Q: The target is a ubiquinol-cytochrome c chaperone domain-containing protein from Henriciella, with this sequence: MEWLRKILPGNSRRTEKEAVSSLYKSILGRARNPGVFGDLGFADTMDGRTGALAIYAGLVTTRLSGISAEGRAVSSRLTDRIFDDIDAGLRETGVGDASIARKVRTIGERFVGLGIAVNEAFLTSDPKTTIQDILKRNDLTGGTGTENAASDIVEARRILDAQPDEALLSGHLDW

The starting design is a 63-residue minibinder: DDDDEEEENKEMEKEIEKLYYSGEYAEAYELATKLYKRNYEKGKLTSKMATLYFKVKFIYLNQ

Here is the predicted structure of the unmutated complex.
């Protein structure tokens, strides 16, 4: 069966833009999963929603950047899409540029901080417990939801690591 | 003066973008940090500067 995949028509030329759009949809699908929000996980607040996005997006961008020069390019464009949507959402509130700059700073510091912390958690002997602590100290989850959210992040990383490089570069992420 | 500084900011933004899209994240981050800090300290930080800085910082520090 494996060798048949080499000769099967897979002639959908996928541009970098199409791959990025597909990855972003996959990230949003995971980061907004009702099974990891509210009483079941992430707090249903602006902070919880942006924190969830930061964590799942950080997993994907880190994985992509580690593949190749093409992976870094896809990662850069994916990061563009994420921050463009954040900026667009802020601008819909009608606030001035200086207010948007402060809000982007707050969100950006969260994205960076959570990305580093989660990466460090996966270097420990107990990533799930470490991630639970990260979620708690950043006020991203409620009491009973913390373990469920941490479990989902650990599972998401496992699925992501198992995806072939070429699948990810073409925008395929089934998680 | 303000006009010269504004032009310098625009040139820095273009160079940061060039580095970012070519995957030269360490160099992009160094320049983006200079642009960000200078304008933050002077109360002149724009949303574009902030967004550019945090895109670069996010991708660079999560490698």
């Amino acid at each position: 069966m494996e060798w048949l995949r080499k000769i099967l028509p897979g002639n959908s030329r996928r541009t970098e833009k199409e791959a990025v759009s597909s990855l972003y949809k996959s990230i949003l699908g995971r980061a907004r999963n009702p099974g990891v929000f509210g009483d079941l996980g992430f707090a249903d607040t602006m902070d919880g929603r942006t924190g969830a996005l930061a964590i799942y997006a950080g997993l994907v961008t880190t994985r992509l950047s580690g593949i190749s020069a093409e992976g870094r390019a896809v990662s850069s464009r994916l990061t563009d899409r994420i921050f463009d949507d954040i900026d667009a959402g802020l601008r819909e509130t009608g606030v001035g540029d200086a207010s948007i700059a402060r809000k982007v700073r707050t969100i950006g510091e969260r994205f960076v901080g959570l990305g580093i912390a989660v990466n460090e958690a996966f270097l420990t002997s107990d990533p799930k417990t470490t991630i639970q602590d990260i979620l708690k100290r950043n006020d991203l989850t409620g009491g009973t939801g913390t373990e469920n959210a941490a479990s989902d992040i650990v599972e998401a990383r496992r699925i992501l690591d198992a995806q072939p490089d070429e699948a990810l570069l073409s925008g395929h992420l089934d998680w | 003066d303000d006009d010269d500084e504004e032009e310098e900011n625009k040139e820095m933004e273009k160079e940061i973008e060039k580095l970012y899209y070519s995957g030269e994240y360490a160099e992009a981050y160094e320049l983006a940090t200079k642009l960000y800090k200078r304008n933050y300290e002077k109360g002149k930080l724009t949303s574009k500067m902030a967004t550019l800085y945090f895109k670069v910082k996010f991708i660079y520090l999560n490698q």

How does it sit on the target?

A: Its third helix lies across a helical surface. Binder Phe54 rests against target Phe83 and Gly108, and binder Phe58 against target Phe111 and Val112. Beside them, binder Lys55 and Lys57 form salt bridges with target Asp80 and Glu109. Tyrosines on the first two helices reach target Arg72, Ser76, Asp80 and Arg105. These structures, like every gain, loss or neutral effect described here, are computed estimates rather than measurements.

Q: What happens when the binder takes Phe54Leu and Lys55Ile?

A: The pair is expected to reduce affinity sharply, so the starting design remains the running best. Leucine offers less surface than the ring that lay against target Phe83 and Gly108, and isoleucine cannot form the salt bridge to target Asp80. Either loss could matter, but the candidate has no reliable placement from which to read new contacts.

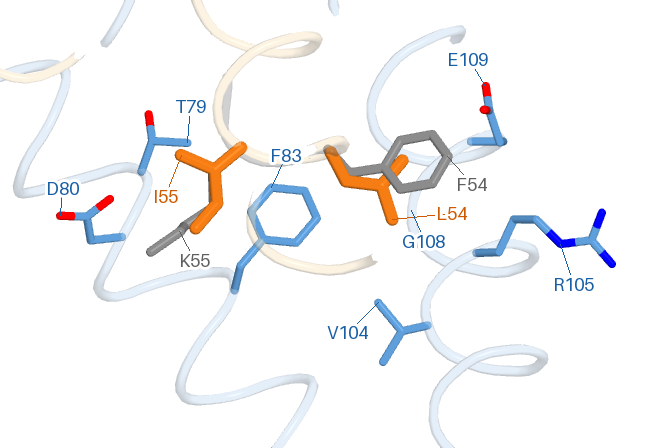
Phe54Leu and Lys55Ile near target Asp80, Phe83 and Gly108, with old side chains gray, new ones orange and target residues blue. These views use one predicted model apiece and draw its polar contacts as dashes; a bond that most other predictions lack is treated as absent in the text.

Q: What about Leu45Ile with Ser47Ala?

A: This candidate is expected to enhance affinity and becomes the running best, carrying both changes forward. Loop position 45 only grazes target Ala101 with either side chain. Ala47 gives up serine's side-chain hydrogen bonds to target Arg91 and Asp97, but keeps the backbone bond to Asp97 and the contact with target Ile100. Those polar bonds may have been worth little in competition with water, though neither change can be credited alone.

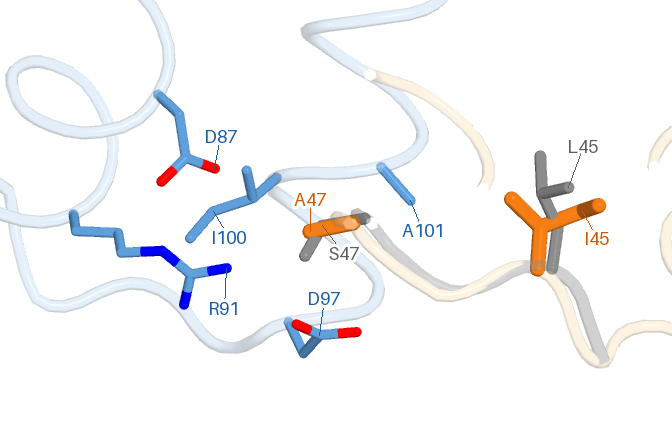
Ser47Ala and Leu45Ile beside target Arg91, Asp97, Ile100 and Ala101.

Q: How do Tyr40Phe and Lys55Met fare on that design?

A: Affinity is expected to stay about level, and neither is kept. Phe40 leans on target Arg105 as the tyrosine did. Met55 loses the salt bridge but lies along target Thr79, Asp80 and Phe83. This suggests that a long, flexible chain can do much of lysine's job without its charge.

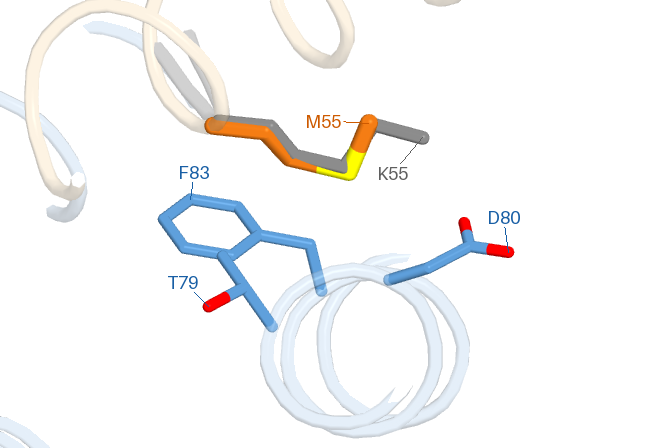
Lys55Met with target Thr79, Asp80 and Phe83.

Q: And Tyr20Thr together with Lys57Ser?

A: Little difference in affinity is predicted, so the running best stands. Thr20 loses tyrosine's hydrogen bonds to target Ser76 and Asp80, and Ser57 loses the salt bridge to target Glu109. These bonds may be dispensable, or new contacts may offset them, including a hydrogen bond from binder Tyr40 to target Arg105.

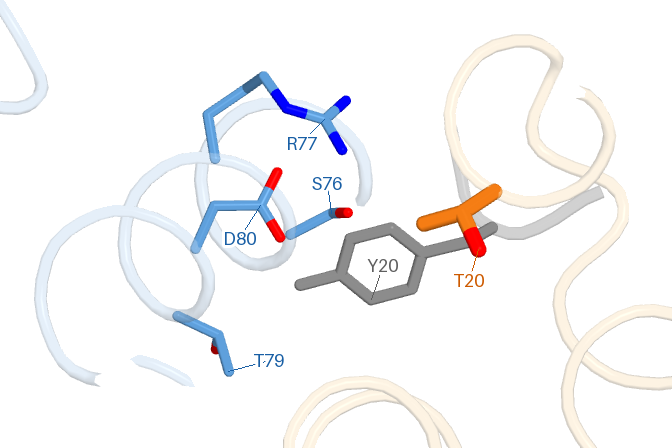
Tyr20Thr near target Ser76, Arg77 and Asp80.

Q: What do Ile45Arg and Thr51Ser do?

A: They are expected to leave affinity much as it is, and are not adopted. Arg45 brings a positive charge near target Arg105, which a flexible loop side chain can perhaps tolerate. Ser51, like the threonine before it, only brushes target Phe83 and Val104, so there is little packing to lose.

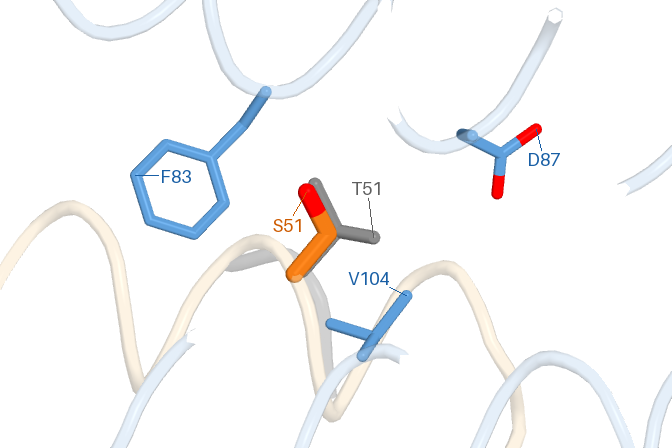
Thr51Ser beside target Phe83, Asp87 and Val104.

Q: Suppose the changes are Tyr36Asp and Ala47Tyr?

A: Together they are expected to reduce affinity greatly, and both are dropped. The new contacts look attractive: Asp36 turns a hydrogen bond with target Arg105 into a salt bridge, and Tyr47 reaches target Asp87 and Val104. However, the backbone bond from position 47 to target Asp97 disappears, and binder Ala50 loses its packing against target Ala101 and Val104. The large ring may keep this end of the helix from sitting close.

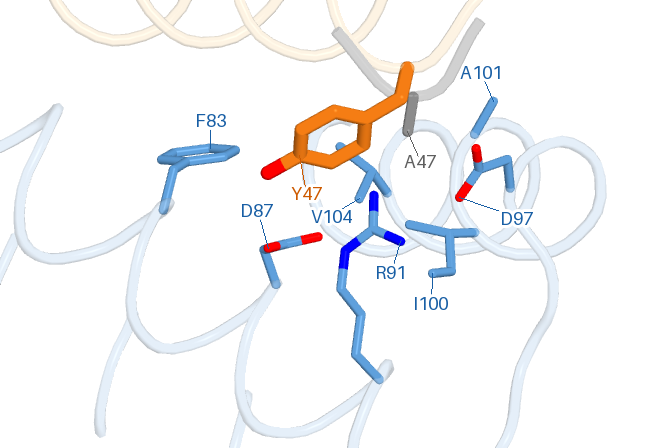
Ala47Tyr among target Asp87, Asp97, Ile100 and Val104.

Q: What is the outcome for Tyr40Asp with Lys55Asp?

A: A large fall in affinity is expected, leaving the running best in place. Asp40 trades packing against target Arg105 for a salt bridge. Asp55 puts a negative charge beside target Asp80, formerly lysine's partner, and binder Tyr20 loses hydrogen bonds to target Ser76 and Asp80. Repulsion is a plausible cause, although the two changes are not separated.

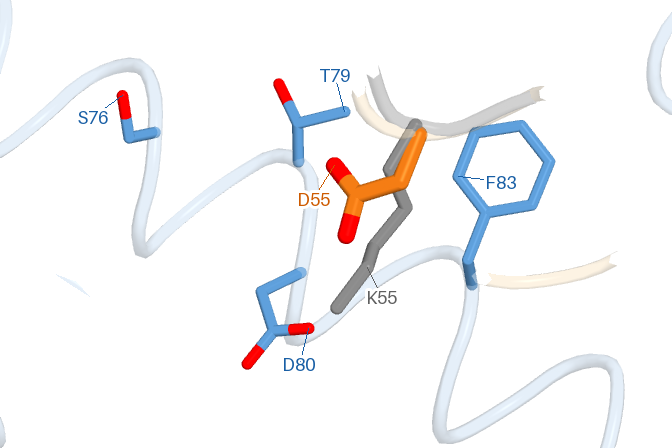
Lys55Asp with target Ser76, Thr79, Asp80 and Phe83.

Q: How about Lys55Phe and Ile59Ala?

A: This pair is expected to reduce affinity steeply and is set aside. A rigid ring replaces the lysine that paired with target Asp80, while alanine shortens a side chain that rested on target Ser75 and Ser76. How the candidate would sit is uncertain, so crowding and lost packing are only possibilities.

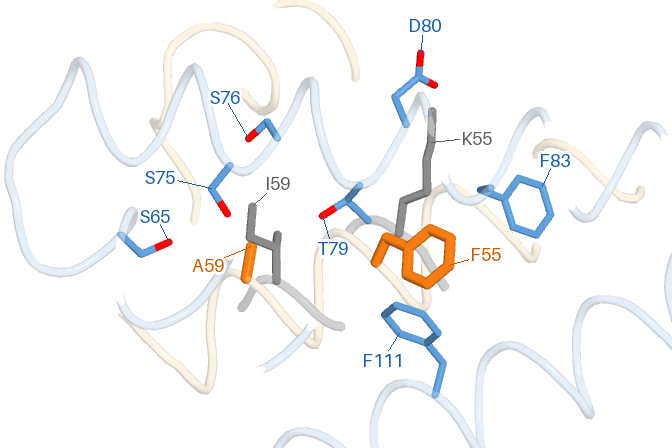
Lys55Phe and Ile59Ala near target Ser75, Ser76, Asp80 and Phe83.

Q: What comes of Tyr25Asn plus Leu61Phe?

A: Predicted affinity hardly moves, and the running best is unchanged. Asn25 loses tyrosine's hydrogen bonds to target Arg72 and Ser76, but the backbone of binder Gly23 picks up a bond to that arginine, possibly compensating. Phe61 covers target Val112 and Ile116 as leucine did, one hydrophobic side chain standing in for another.

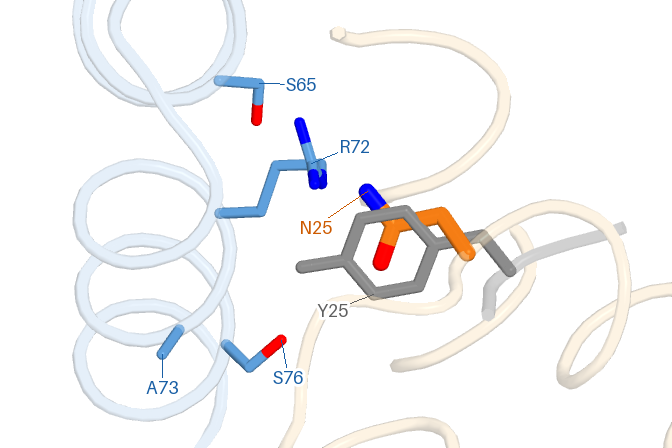
Tyr25Asn beside target Arg72, Ala73 and Ser76.

Q: And Lys55Tyr with Gln63Glu?

A: They are expected to reduce affinity by a wide margin, so neither goes forward. The candidate cannot be placed with confidence. Since binder Gln63 had no stable contact, suspicion falls more on position 55, where a broad ring may fit poorly among target Thr79, Asp80 and Phe83.

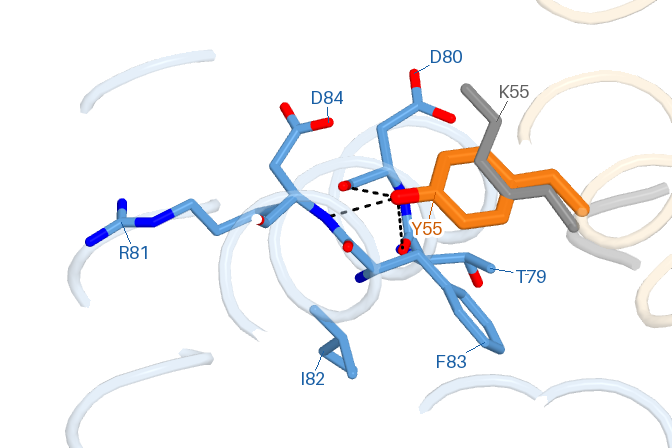
Lys55Tyr near target Thr79, Asp80, Phe83 and Asp84.

Q: What about Thr46Tyr and Phe58Tyr?

A: Much weaker binding is predicted, and the running best stays. Binder Thr46 only skimmed the target, whereas Phe58 nestled among target Gly58, Thr61, Phe83, Phe111 and Val112. Burying a hydroxyl in that mostly nonpolar pocket could be costly. There is no dependable new arrangement to confirm this, and the loop change may contribute.

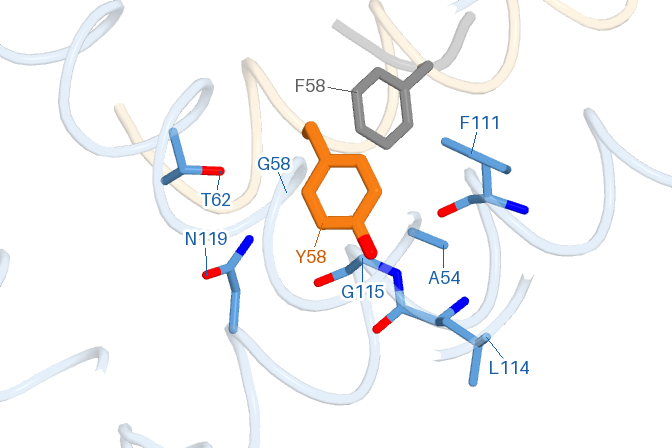
Phe58Tyr laid onto the earlier design's pose, with target Gly58, Thr62, Phe111 and Gly115.

Q: How does a candidate with Ala50Lys and Asn62Arg do?

A: It is expected to reduce affinity substantially and is discarded. Lys50 lies against target Arg105 instead of Ala101 and Val104. Arg62 exchanges hydrogen bonds with target Ile116 and Asn119 for bonds with target Gly58 and Thr61. Meanwhile binder Ala47 loses its hold on target Asp97 and Ile100, and binder Phe54 leaves target Phe83. The longer side chains may be displacing the helix.

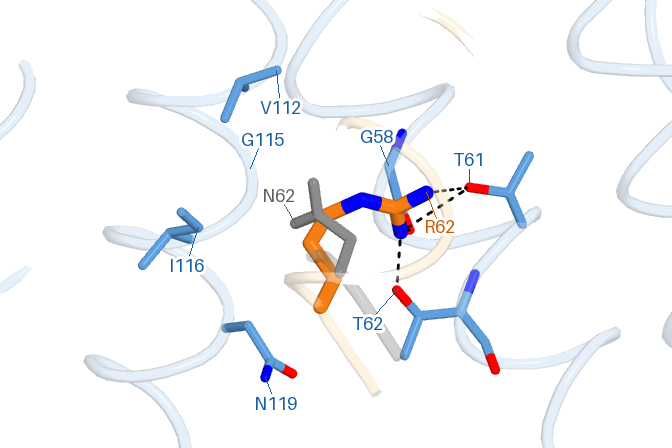
Asn62Arg among target Gly58, Thr61, Thr62, Gly115 and Asn119.

Q: What if Lys55Phe is paired with Gln63Asp?

A: That combination is expected to reduce affinity severely, and it is not kept. Lysine's salt bridge to target Asp80 is no longer possible, but the new contacts are too uncertain to interpret. Each candidate with a ring at 55 has fared badly, which points to a shape restriction, though each carries a second change.

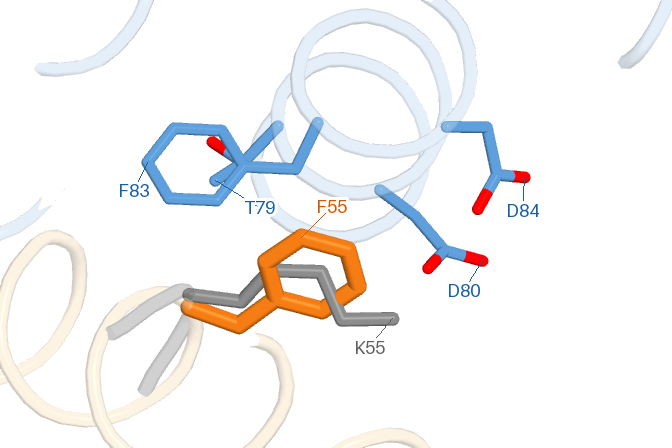
Lys55Phe with target Thr79, Asp80, Phe83 and Asp84.

Q: What follows from Tyr20Lys and Asn62Met?

A: These changes are expected to enhance affinity, and both enter the running best. Lys20 replaces tyrosine's hydrogen bonds with a salt bridge to target Asp80, despite the like charge of target Arg77 nearby. Met62 gives up asparagine's hydrogen bonds and settles against target Gly58 and Gly115, where the absence of side chains may leave room for a flexible nonpolar group. Binder Thr51 also gains packing against target Phe83 and a hydrogen bond to target Asp87. Either change, or both, could be responsible.

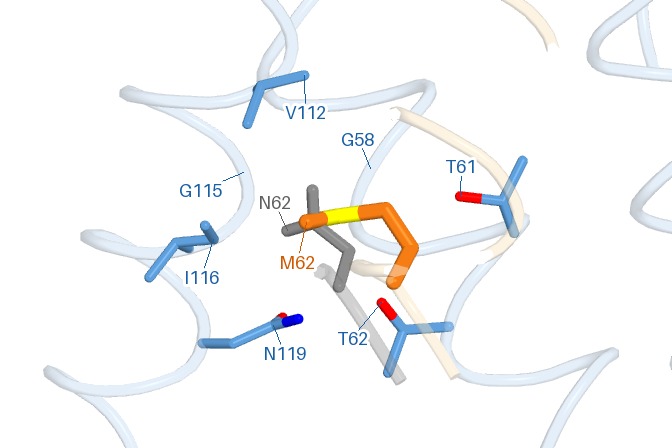
Asn62Met among target Gly58, Thr62, Gly115 and Asn119.

Q: From there, what do Lys42Ser and Leu61Glu do?

A: Their expected effect on affinity is neutral, so they are left out. Position 42 has no lasting target contact either way. Glu61 keeps leucine's contact with target Ile116 and adds Val112, perhaps through its carbon stem while the charge stays in water. Binder Met62 gains contact with target Thr61, and binder Tyr36 loses its hydrogen bond to target Arg105.

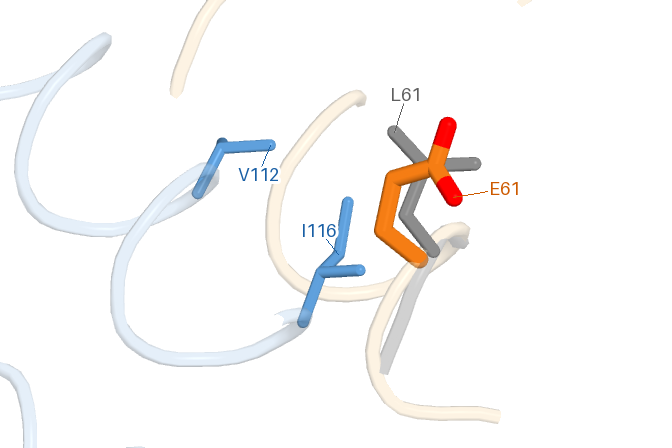
Leu61Glu beside target Val112 and Ile116.

Q: And Ile59Val with Leu61Glu?

A: Affinity is expected to hold roughly steady, and the running best remains. Val59 keeps isoleucine's contact with target Ser76 and also meets Ser75, so the smaller branched side chain seems sufficient. Glu61 again lies on target Val112 and Ile116, with the same shifts at binder Met62 and Tyr36.

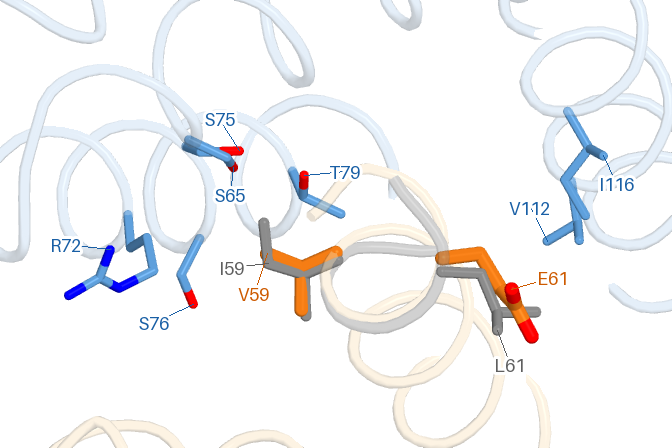
Ile59Val and Leu61Glu with target Ser75, Ser76, Val112 and Ile116.

Q: Which design is best overall?

A: The one carrying Tyr20Lys, Leu45Ile, Ser47Ala and Asn62Met: DDDDEEEENKEMEKEIEKLKYSGEYAEAYELATKLYKRNYEKGKITAKMATLYFKVKFIYLMQ

Together these changes are expected to enhance affinity greatly over the start, and the interface is predicted with confidence. In it, binder Lys20 pairs with target Asp80, while binder Lys55 forms its salt bridge with target Asp84.

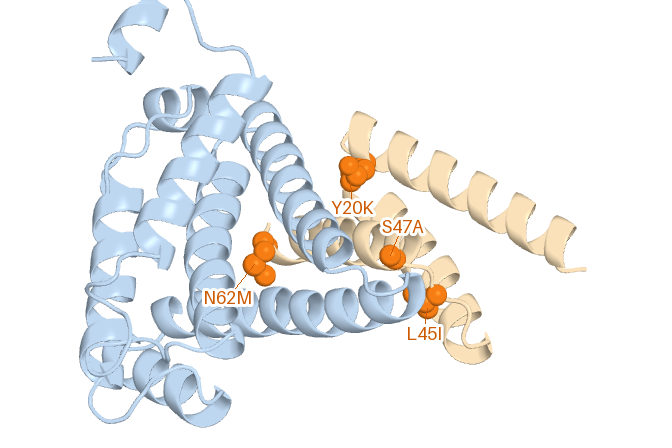
The whole final complex, with the target pale blue, the binder pale orange and side chains that differ from the start as orange spheres.

Q: What does this target want from a binder?

A: The predictions favor a closely seated third helix, though paired changes make each position's preference an inference. Binder Phe54 and Phe58 supply nonpolar rings for the surface around target Phe83, Phe111 and Val112. Small side chains at binder 47 and 50 suit the approach to target Ile100, Ala101 and Val104. Binder 55 does best with a long, flexible chain such as lysine or methionine. Methionine at 62, over the target's glycines, is favored in combination with lysine at 20, near target Asp80.

Binder positions 25, 45, 57 and 61 appear more forgiving. The predictions argue against bulk at 47 and 50, a hydroxyl on the ring at 58, and aromatic, branched or acidic residues at 55. They also suggest that a new salt bridge to target Arg105 does not make up for disturbing the third helix's contacts.